# Mutating a nanobody against CutA

The target is the bacterial divalent-cation tolerance protein CutA: MRDAFWVYVTAENEAEAKLIAKTVVEERLAACANLLGGIQSIYWWEGKVCEGEEVALVLKTSNARKTELIDRIKQLHSYDCPCIVCLPIADGNPGFLSWIAAETS

The starting nanobody, numbered sequentially along its chain, is: QVQLQESGGGLVQAGGSLRLSCAASGRSISEYDVGWFRQAPGKEREFVATVNHKVGRTVYADFVKGRFTLSRDNAKNMVYLQMNSLKPEDTAVYYCGAYRNFFHSPGEESFQYWGQGTQVTVSS

This is the structural model for those sequences.
């Protein structure tokens, strides 16, 4: 069951997160998207610890679509180097995992 | 390093229009996200508008309500703010700012390069 992936993405704002989510689901690059809402970010930038606000979302996709999904998110994203990280789903409800594969075929 | 210089401010009657310009030098403005901020006397600097260099999406403050339009001309290394239907409340010093939107959303702390500002005064 290493065919499904939990993909974490941070975005500039709600409008961008929604655009990415709708686009990649409509294109069958992800089976679904969860918009998690606003987050506070703490990060290093040019030798300083900085703070800011972003929006987080999660996409669920299959191994077959993972690379194309990453590339598509990069194209839509306002950042030069966006956070797009994939975590393999080790186990879960088999029906839901099968559904992810079916909707991204 | 990019250097920024605003121009185009002045005195205008309520309901009038102005176009602000931000001339960039030292580096191509196409490498940066660019924004406009404003500061009225005794108030904090507030966000007006930004444009993303990569995908070209614009974000406007709610108070703009379609009255202002941000654009840029990469060939001339210029950024513009067209301000229409001006109100006395728009009176402020307007600043052009630039930053690299690498992996973080824009905010005042994210802007690395600022112009000197240009005064806009809207009379009743």
């Amino acid at each position: 069951m290493r065919d499904a992936f939990w993909v974490y993405v941070t975005a500039e704002n709600e409008a961008e997160a929604k655009l990415i989510a709708k686009t990649v689901v409509e294109e069958r690059l992800a089976a679904c998207a969860n918009l998690l809402g606003g987050i506070q970010s703490i990060y290093w930038w040019e030798g300083k610890v900085c703070e800011g606000e972003e929006v987080a979302l999660v996409l669920k996709t299959s191994n077959a679509r993972k690379t194309e999904l990453i590339d598509r998110i990069k194209q839509l994203h306002s950042y030069d180097c966006p956070c797009i990280v994939c975590l393999p789903i080790a186990d879960g409800n088999p029906g839901f995992l099968s559904w992810i594969a079916a909707e991204t075929s | 390093q990019v250097q920024l210089q605003e121009s185009g401010g002045g005195l205008v009657q309520a309901g009038g229009s102005l176009r602000l310009s931000c001339a960039a030098s030292g580096r191509s403005i196409s490498e940066y996200d660019v924004g406009w901020f404003r500061q009225a006397p005794g108030k904090e600097r507030e966000f007006v508008a930004t444009v993303n260099h990569k995908v070209g999406r614009t974000v406007y403050a709610d108070f703009v309500k379609g009255r202002f339009t941000l654009s840029r001309d990469n060939a001339k290394n210029m950024v513009y703010l067209q301000m229409n239907s001006l109100k006395p409340e728009d009176t402020a010093v307007y600043y052009c700012g630039a930053y690299r939107n690498f992996f973080h959303s824009p905010g005042e702390e994210s802007f690395q390069y600022w112009g000197q500002g240009t005064q806009v005064t809207v009379s009743s």

Every structure and outcome here is a computed prediction, with nothing measured in the lab.

Trial 1. R to I at position 57, in CDR2, scores level with the starting design, which remains the incumbent. R57 forms a salt bridge with target E16 and hydrogen bonds to the backbone of target L76. Isoleucine can do neither, but lies against A15, E16 and L19 on a target helix. Binder N52, H53 and K54 also each lose a hydrogen bond, so the new nonpolar contact may be offsetting the polar losses.

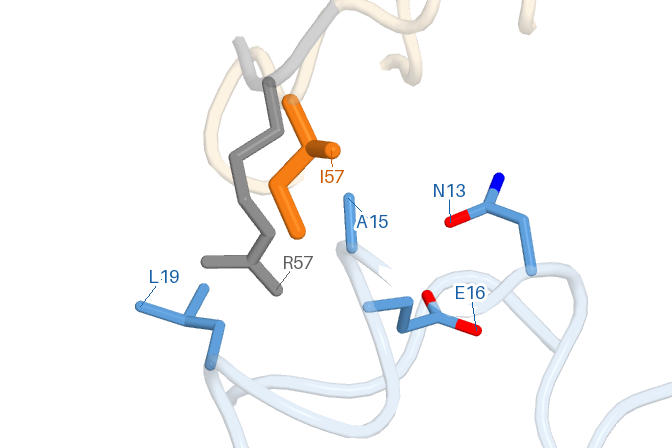
R to I at position 57 near target A15, E16 and L19, with the old binder laid onto the new pose (old side chain gray, new orange, target residues blue). The close-ups each come from a single predicted structure, whose polar contacts are dashed; the text goes by what most predictions agree on, which may be fewer bonds.

Trial 2. Two CDR3 mutations, H to N at position 104 and P to T at position 106, leave the score essentially unchanged and are not kept. Asparagine still rests against target Y43 but lacks the histidine's hydrogen bond to it, and threonine gives up the proline's contact with target E12. Neither interaction seems essential here.

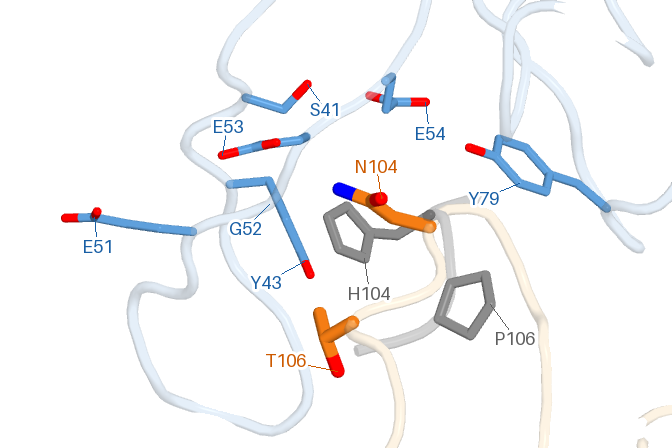
H to N at position 104 and P to T at position 106, with target Y43, E54 and Y79.

Trial 3. With F to T at position 103 and H to N at position 104, the design scores above the incumbent and replaces it. F103 lies against target Y43 and W45, whereas the smaller threonine contacts target C81. N104 stays on Y43 and now hydrogen bonds to target E54, while binder N101 gains a hydrogen bond to target E12. N104 makes no bond to E54 in trial 2, so removing the ring at 103 may let the loop settle differently, though that mutation is never tested alone.

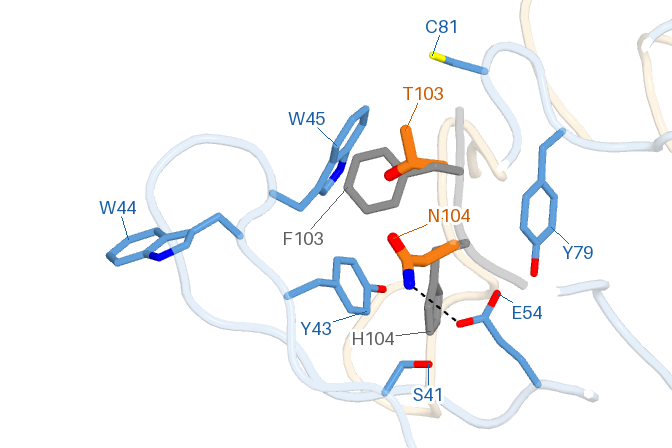
F to T at position 103 and H to N at position 104, with target Y43, W45, E54 and C81.

Trial 4. R to K at position 57 with P to W at position 106 scores far below the incumbent. No reliable binding arrangement emerges, so there are no new contacts to read. Lysine keeps the charge that pairs with target E16, and this position tolerates even isoleucine. I would therefore suspect the bulky tryptophan, which replaces a proline that only grazes target Y43, E51 and G52.

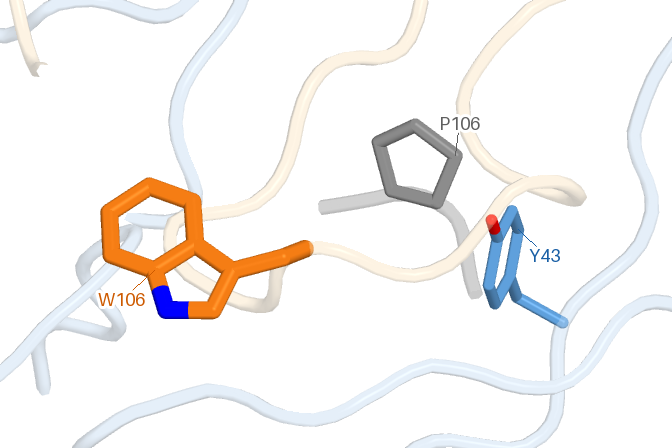
P to W at position 106 beside target Y43, with the variant laid onto the earlier design's pose.

Trial 5. R to E at position 57 and F to Y at position 102 put the design well below the incumbent, without a dependable placement on the target. Glutamate would face target E16 with a like charge. F102 sits against target W45, D80 and C81 and makes backbone hydrogen bonds with the last two, a setting that may have no room for an added hydroxyl. Either mutation could be responsible.

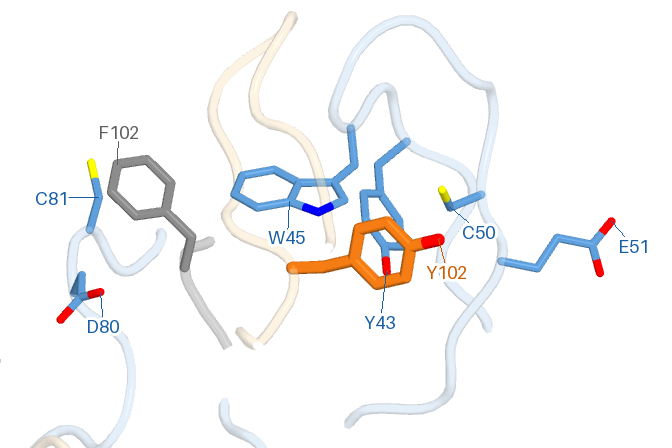
F to Y at position 102 among target W45, D80 and C81, with the variant laid onto the earlier design's pose.

Trial 6. The pair N to D at position 104 and Q to E at position 112 also scores far below the incumbent, and the docking becomes uncertain. The N104 amide can donate a hydrogen bond to target E54, which aspartate would instead repel. Q112 brushes target W45 and E46, so both mutations plausibly bring negative charge too close to an acid.

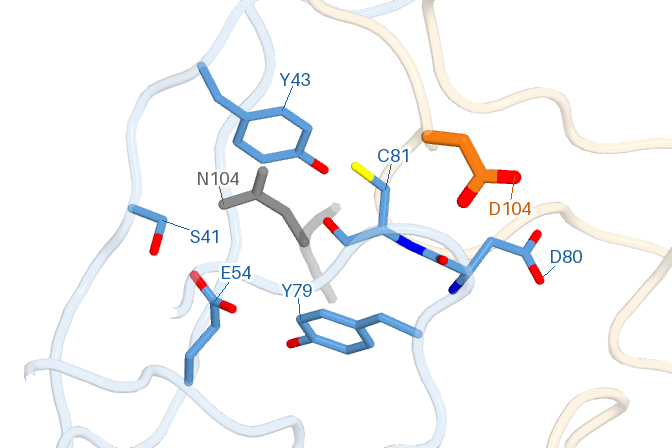
N to D at position 104 near target Y43 and E54, with the variant laid onto the earlier design's pose.

Trial 7. Combining K to R at position 54 with F to L at position 102 drops the score far below the incumbent's and leaves no trustworthy complex. K54, in CDR2, hydrogen bonds to the backbone of target K74, H77 and Y79, where a helix ends and a loop begins. Its compact ammonium group may suit that cluster of carbonyls better than a flat guanidinium. Leucine, meanwhile, removes the aromatic ring from beside target W45.

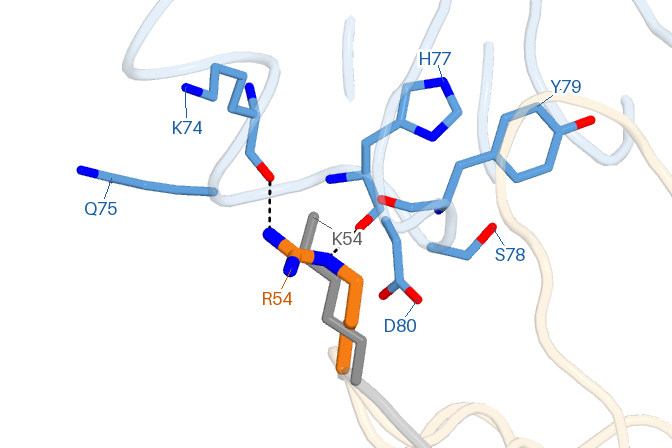
K to R at position 54, with target K74, H77 and Y79.

Trial 8. N to K at position 101 with Q to Y at position 112 scores above the incumbent, and both mutations are carried forward. Lysine turns the hydrogen bond with target E12 into a salt bridge, while retaining the contact with target Y79 and the backbone bond to target D80. An unfavorable approach between binder D33 and E12 disappears, and binder F111 reaches target C50. Y112 makes no consistent contact, so the lysine is the likelier contributor, although the pair is not separated.

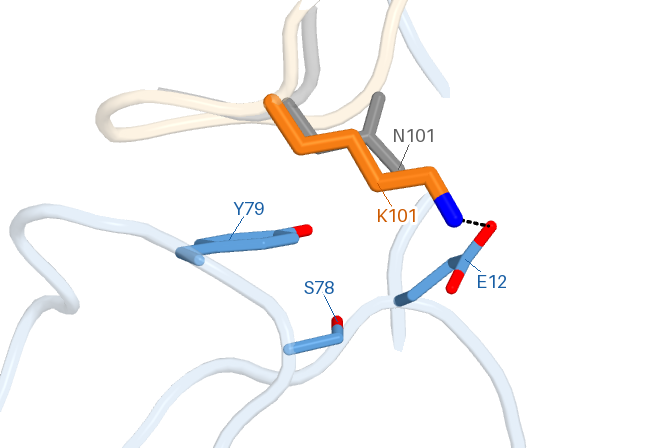
N to K at position 101, with target E12, S78 and Y79.

Trial 9. K to R at position 54 together with K to R at position 101 comes in far below the incumbent. R54 keeps all three target backbone partners and adds contact with target Y79 and D80, while R101 reproduces the lysine's interactions, including the salt bridge to target E12. The contacts do not explain the drop, but conserving charge is evidently not enough.

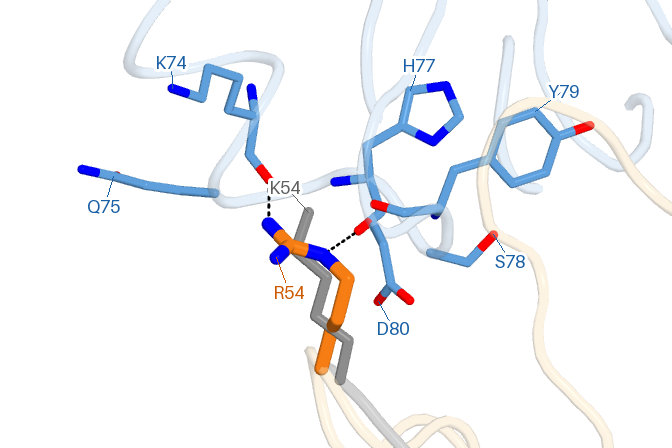
K to R at position 54, with target K74, H77, Y79 and D80.

Trial 10. G to T at position 107, in CDR3, scores on a par with the incumbent, which stays. The glycine's backbone hydrogen bond with target E51 gives way to a light touch on target E51 and G52, and binder R100 leaves target W45. Both lost contacts appear dispensable.

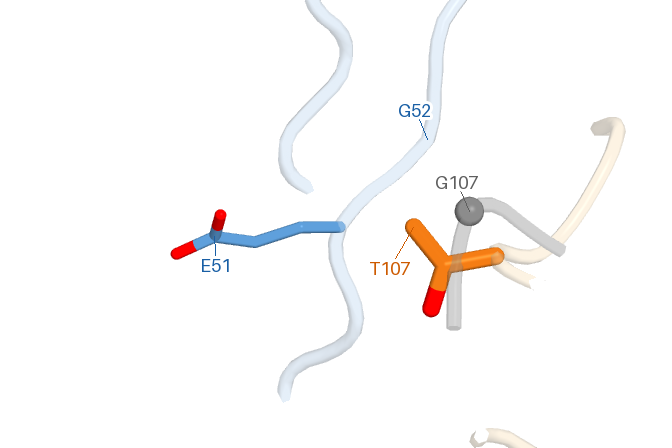
G to T at position 107 beside target E51 and G52.

Trial 11. K to L at position 54 and N to L at position 104 send the score far below the incumbent's, with no convincing binding mode. Leucine has no side-chain donor, either for the target carbonyls around K54 or for target E54 opposite N104. Stranding those polar partners is a plausible cause.

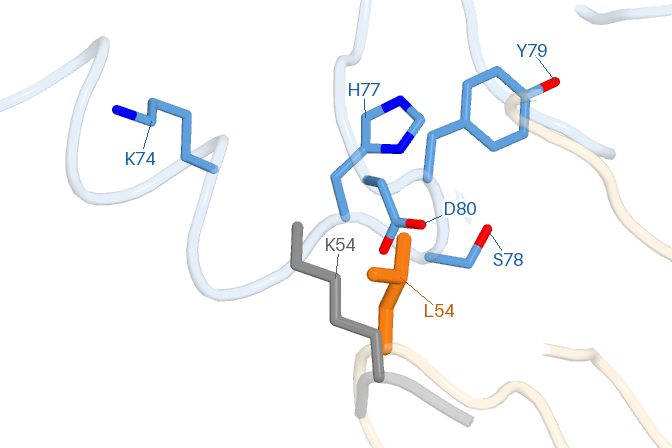
K to L at position 54 near target K74, H77 and Y79, with the variant laid onto the earlier design's pose.

Trial 12. On its own, F to R at position 102 scores far below the incumbent. Arginine still touches target W45 and gains contact with target Y79 and a salt bridge to target E54, but the backbone hydrogen bonds to target D80 and C81 are gone. The binder shifts, and its K101 loses hold of Y79 and D80. I infer that the phenyl ring seats this stretch of backbone, a job the new salt bridge cannot do.

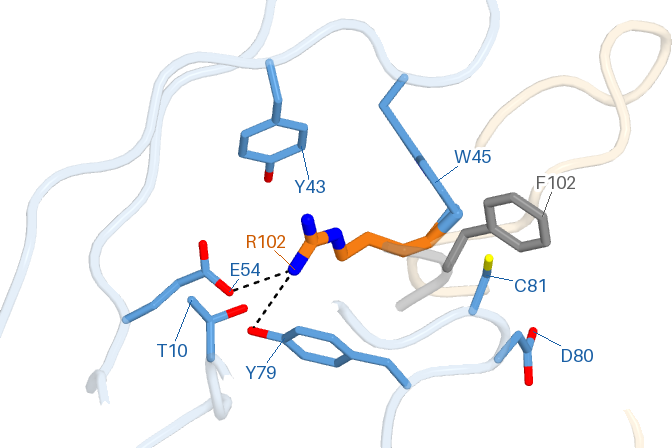
F to R at position 102, with target W45, E54, Y79, D80 and C81.

Trial 13. V to T at position 55, in CDR2, scores above the incumbent and takes its place. Both side chains only skim target residues Q75 to S78, so local contacts offer no explanation. Elsewhere, binder R57 gains contact with target L19, binder P106 meets target W45, and binder S105 trades target Y79 for a hydrogen bond to target E12. The benefit may be indirect, through a small adjustment of the loops.

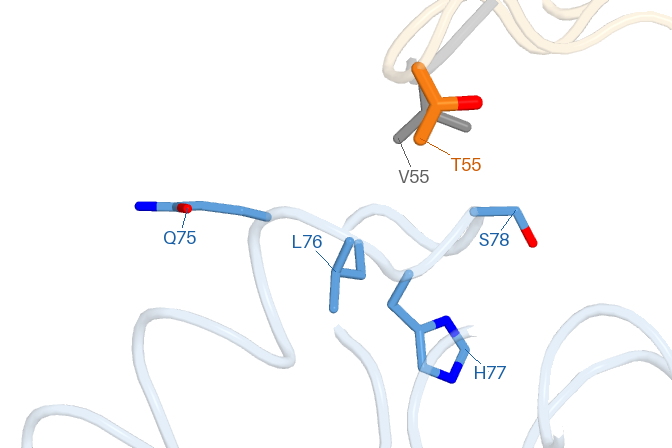
V to T at position 55, with target Q75, L76, H77 and S78.

Trial 14. With K to R at position 54 and S to E at position 105, the score falls far below the incumbent's, and the binder cannot be placed with confidence. S105 hydrogen bonds to target E12, so glutamate would set one acid against another. Arginine at 54 has now appeared in three large losses, though always alongside another mutation.

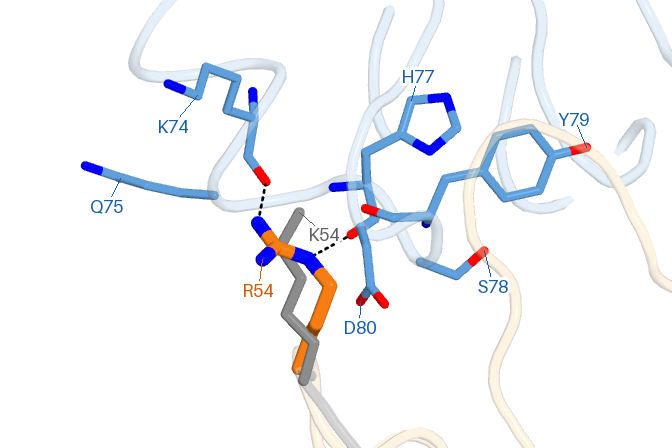
K to R at position 54, with target K74, H77, S78 and Y79.

Trial 15. K to R at position 101 with P to T at position 106 lands well below the incumbent. Arginine again matches the lysine's contacts, but threonine loses the proline's packing on target W45. The hydrogen bond from binder S105 to target E12 and the salt bridge from binder E108 to target K48 also go. Threonine is tolerated in trial 2, so either the proline matters more now that it meets W45, or arginine carries a cost the contacts do not show.

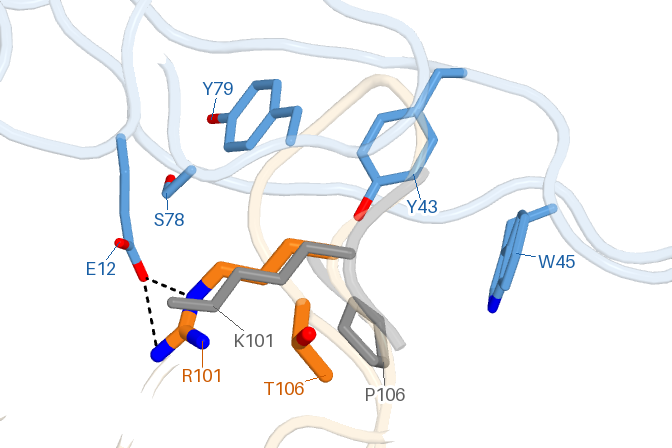
K to R at position 101 and P to T at position 106, with target E12, Y43, W45 and Y79.

Trial 16. T to S at position 103 and P to Q at position 106 together score far below the incumbent. Serine still contacts target C81, and glutamine lies against target Y43 and W45. Yet binder S105, E108 and F111 lose interactions with target E12, K48 and E46, respectively. Removing the proline's ring or the threonine's branch may loosen CDR3.

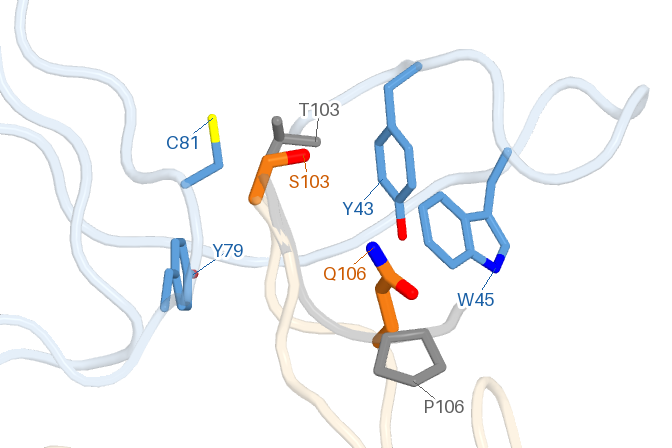
T to S at position 103 and P to Q at position 106, with target Y43, W45 and C81.

Trial 17. The single mutation G to L at position 107 scores far below the incumbent. Leucine gains packing against target G52, but binder S105 loses its backbone bond to target Y43, binder P106 leaves target W45, and binder E108 no longer pairs with target K48. Since threonine is tolerated in trial 10, glycine seems not to be obligatory, and leucine's greater bulk probably displaces the loop.

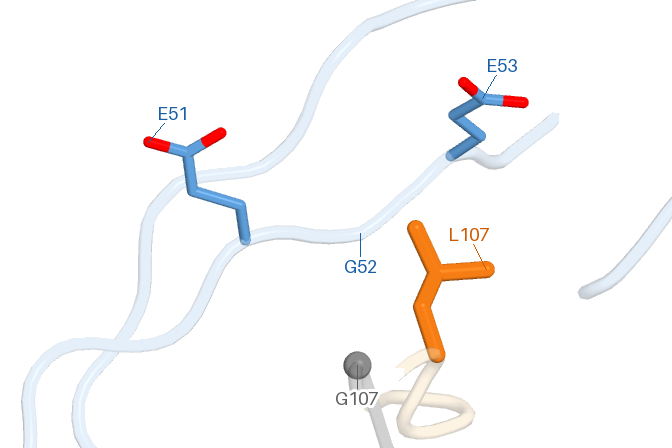
G to L at position 107 near target E51, G52 and E53, with the old binder laid onto the new pose.

Trial 18. K to Y at position 101 leaves the design far below the incumbent, with no credible docked arrangement. Tyrosine cannot form the salt bridge with target E12, but neither can the original asparagine, which does dock. The ring may simply fit poorly between E12 and target Y79.

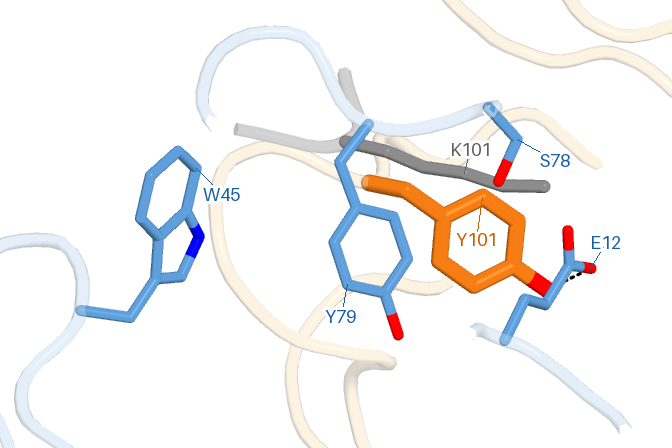
K to Y at position 101, with target E12, W45 and Y79.

The best design is the incumbent from trial 13, which scores far above the start and has a predicted interface of moderate confidence. It carries V to T at position 55, N to K at position 101, F to T at position 103, H to N at position 104 and Q to Y at position 112.

Its sequence is: QVQLQESGGGLVQAGGSLRLSCAASGRSISEYDVGWFRQAPGKEREFVATVNHKTGRTVYADFVKGRFTLSRDNAKNMVYLQMNSLKPEDTAVYYCGAYRKFTNSPGEESFYYWGQGTQVTVSS

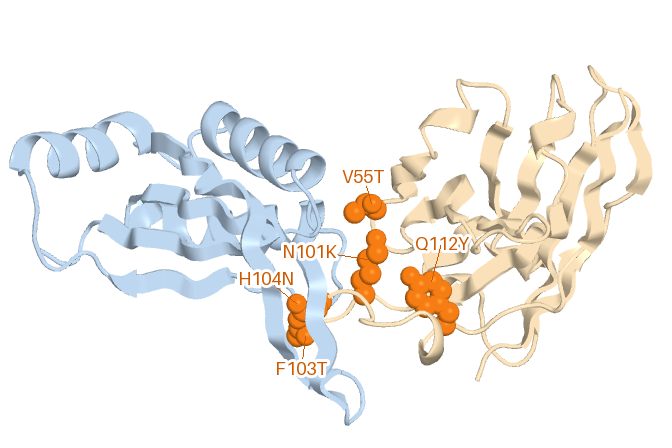
The whole final complex, with the target pale blue, the binder pale orange and side chains that differ from the start as orange spheres.

The predictions favor a binder that grips the target loop from H77 to C81 with both CDR2 and CDR3. In CDR2, that means lysine at 54 for the target's backbone carbonyls, supported by N52 on target S78 and H53 on target D80. Threonine is preferred to valine at 55, and position 57 accepts arginine or isoleucine against the target helix bearing E16 and L19.

In CDR3, the favored core is lysine at 101 opposite target E12 and phenylalanine at 102 against target W45, both making backbone hydrogen bonds to the target loop. Compact residues follow: threonine at 103 on target C81, asparagine at 104 for target E54, serine at 105 for E12, proline at 106 on W45 and glycine at 107. Binder R100 and E108 pair with target D80 and K48, and binder F111 covers target W45 and C50.

Single mutations argue against arginine at 102, tyrosine at 101 and leucine at 107. Paired mutations suggest, less firmly, avoiding acids at 57, 104 and 105, arginine in place of either key lysine, and the loss of proline at 106 once it rests on the target's W45.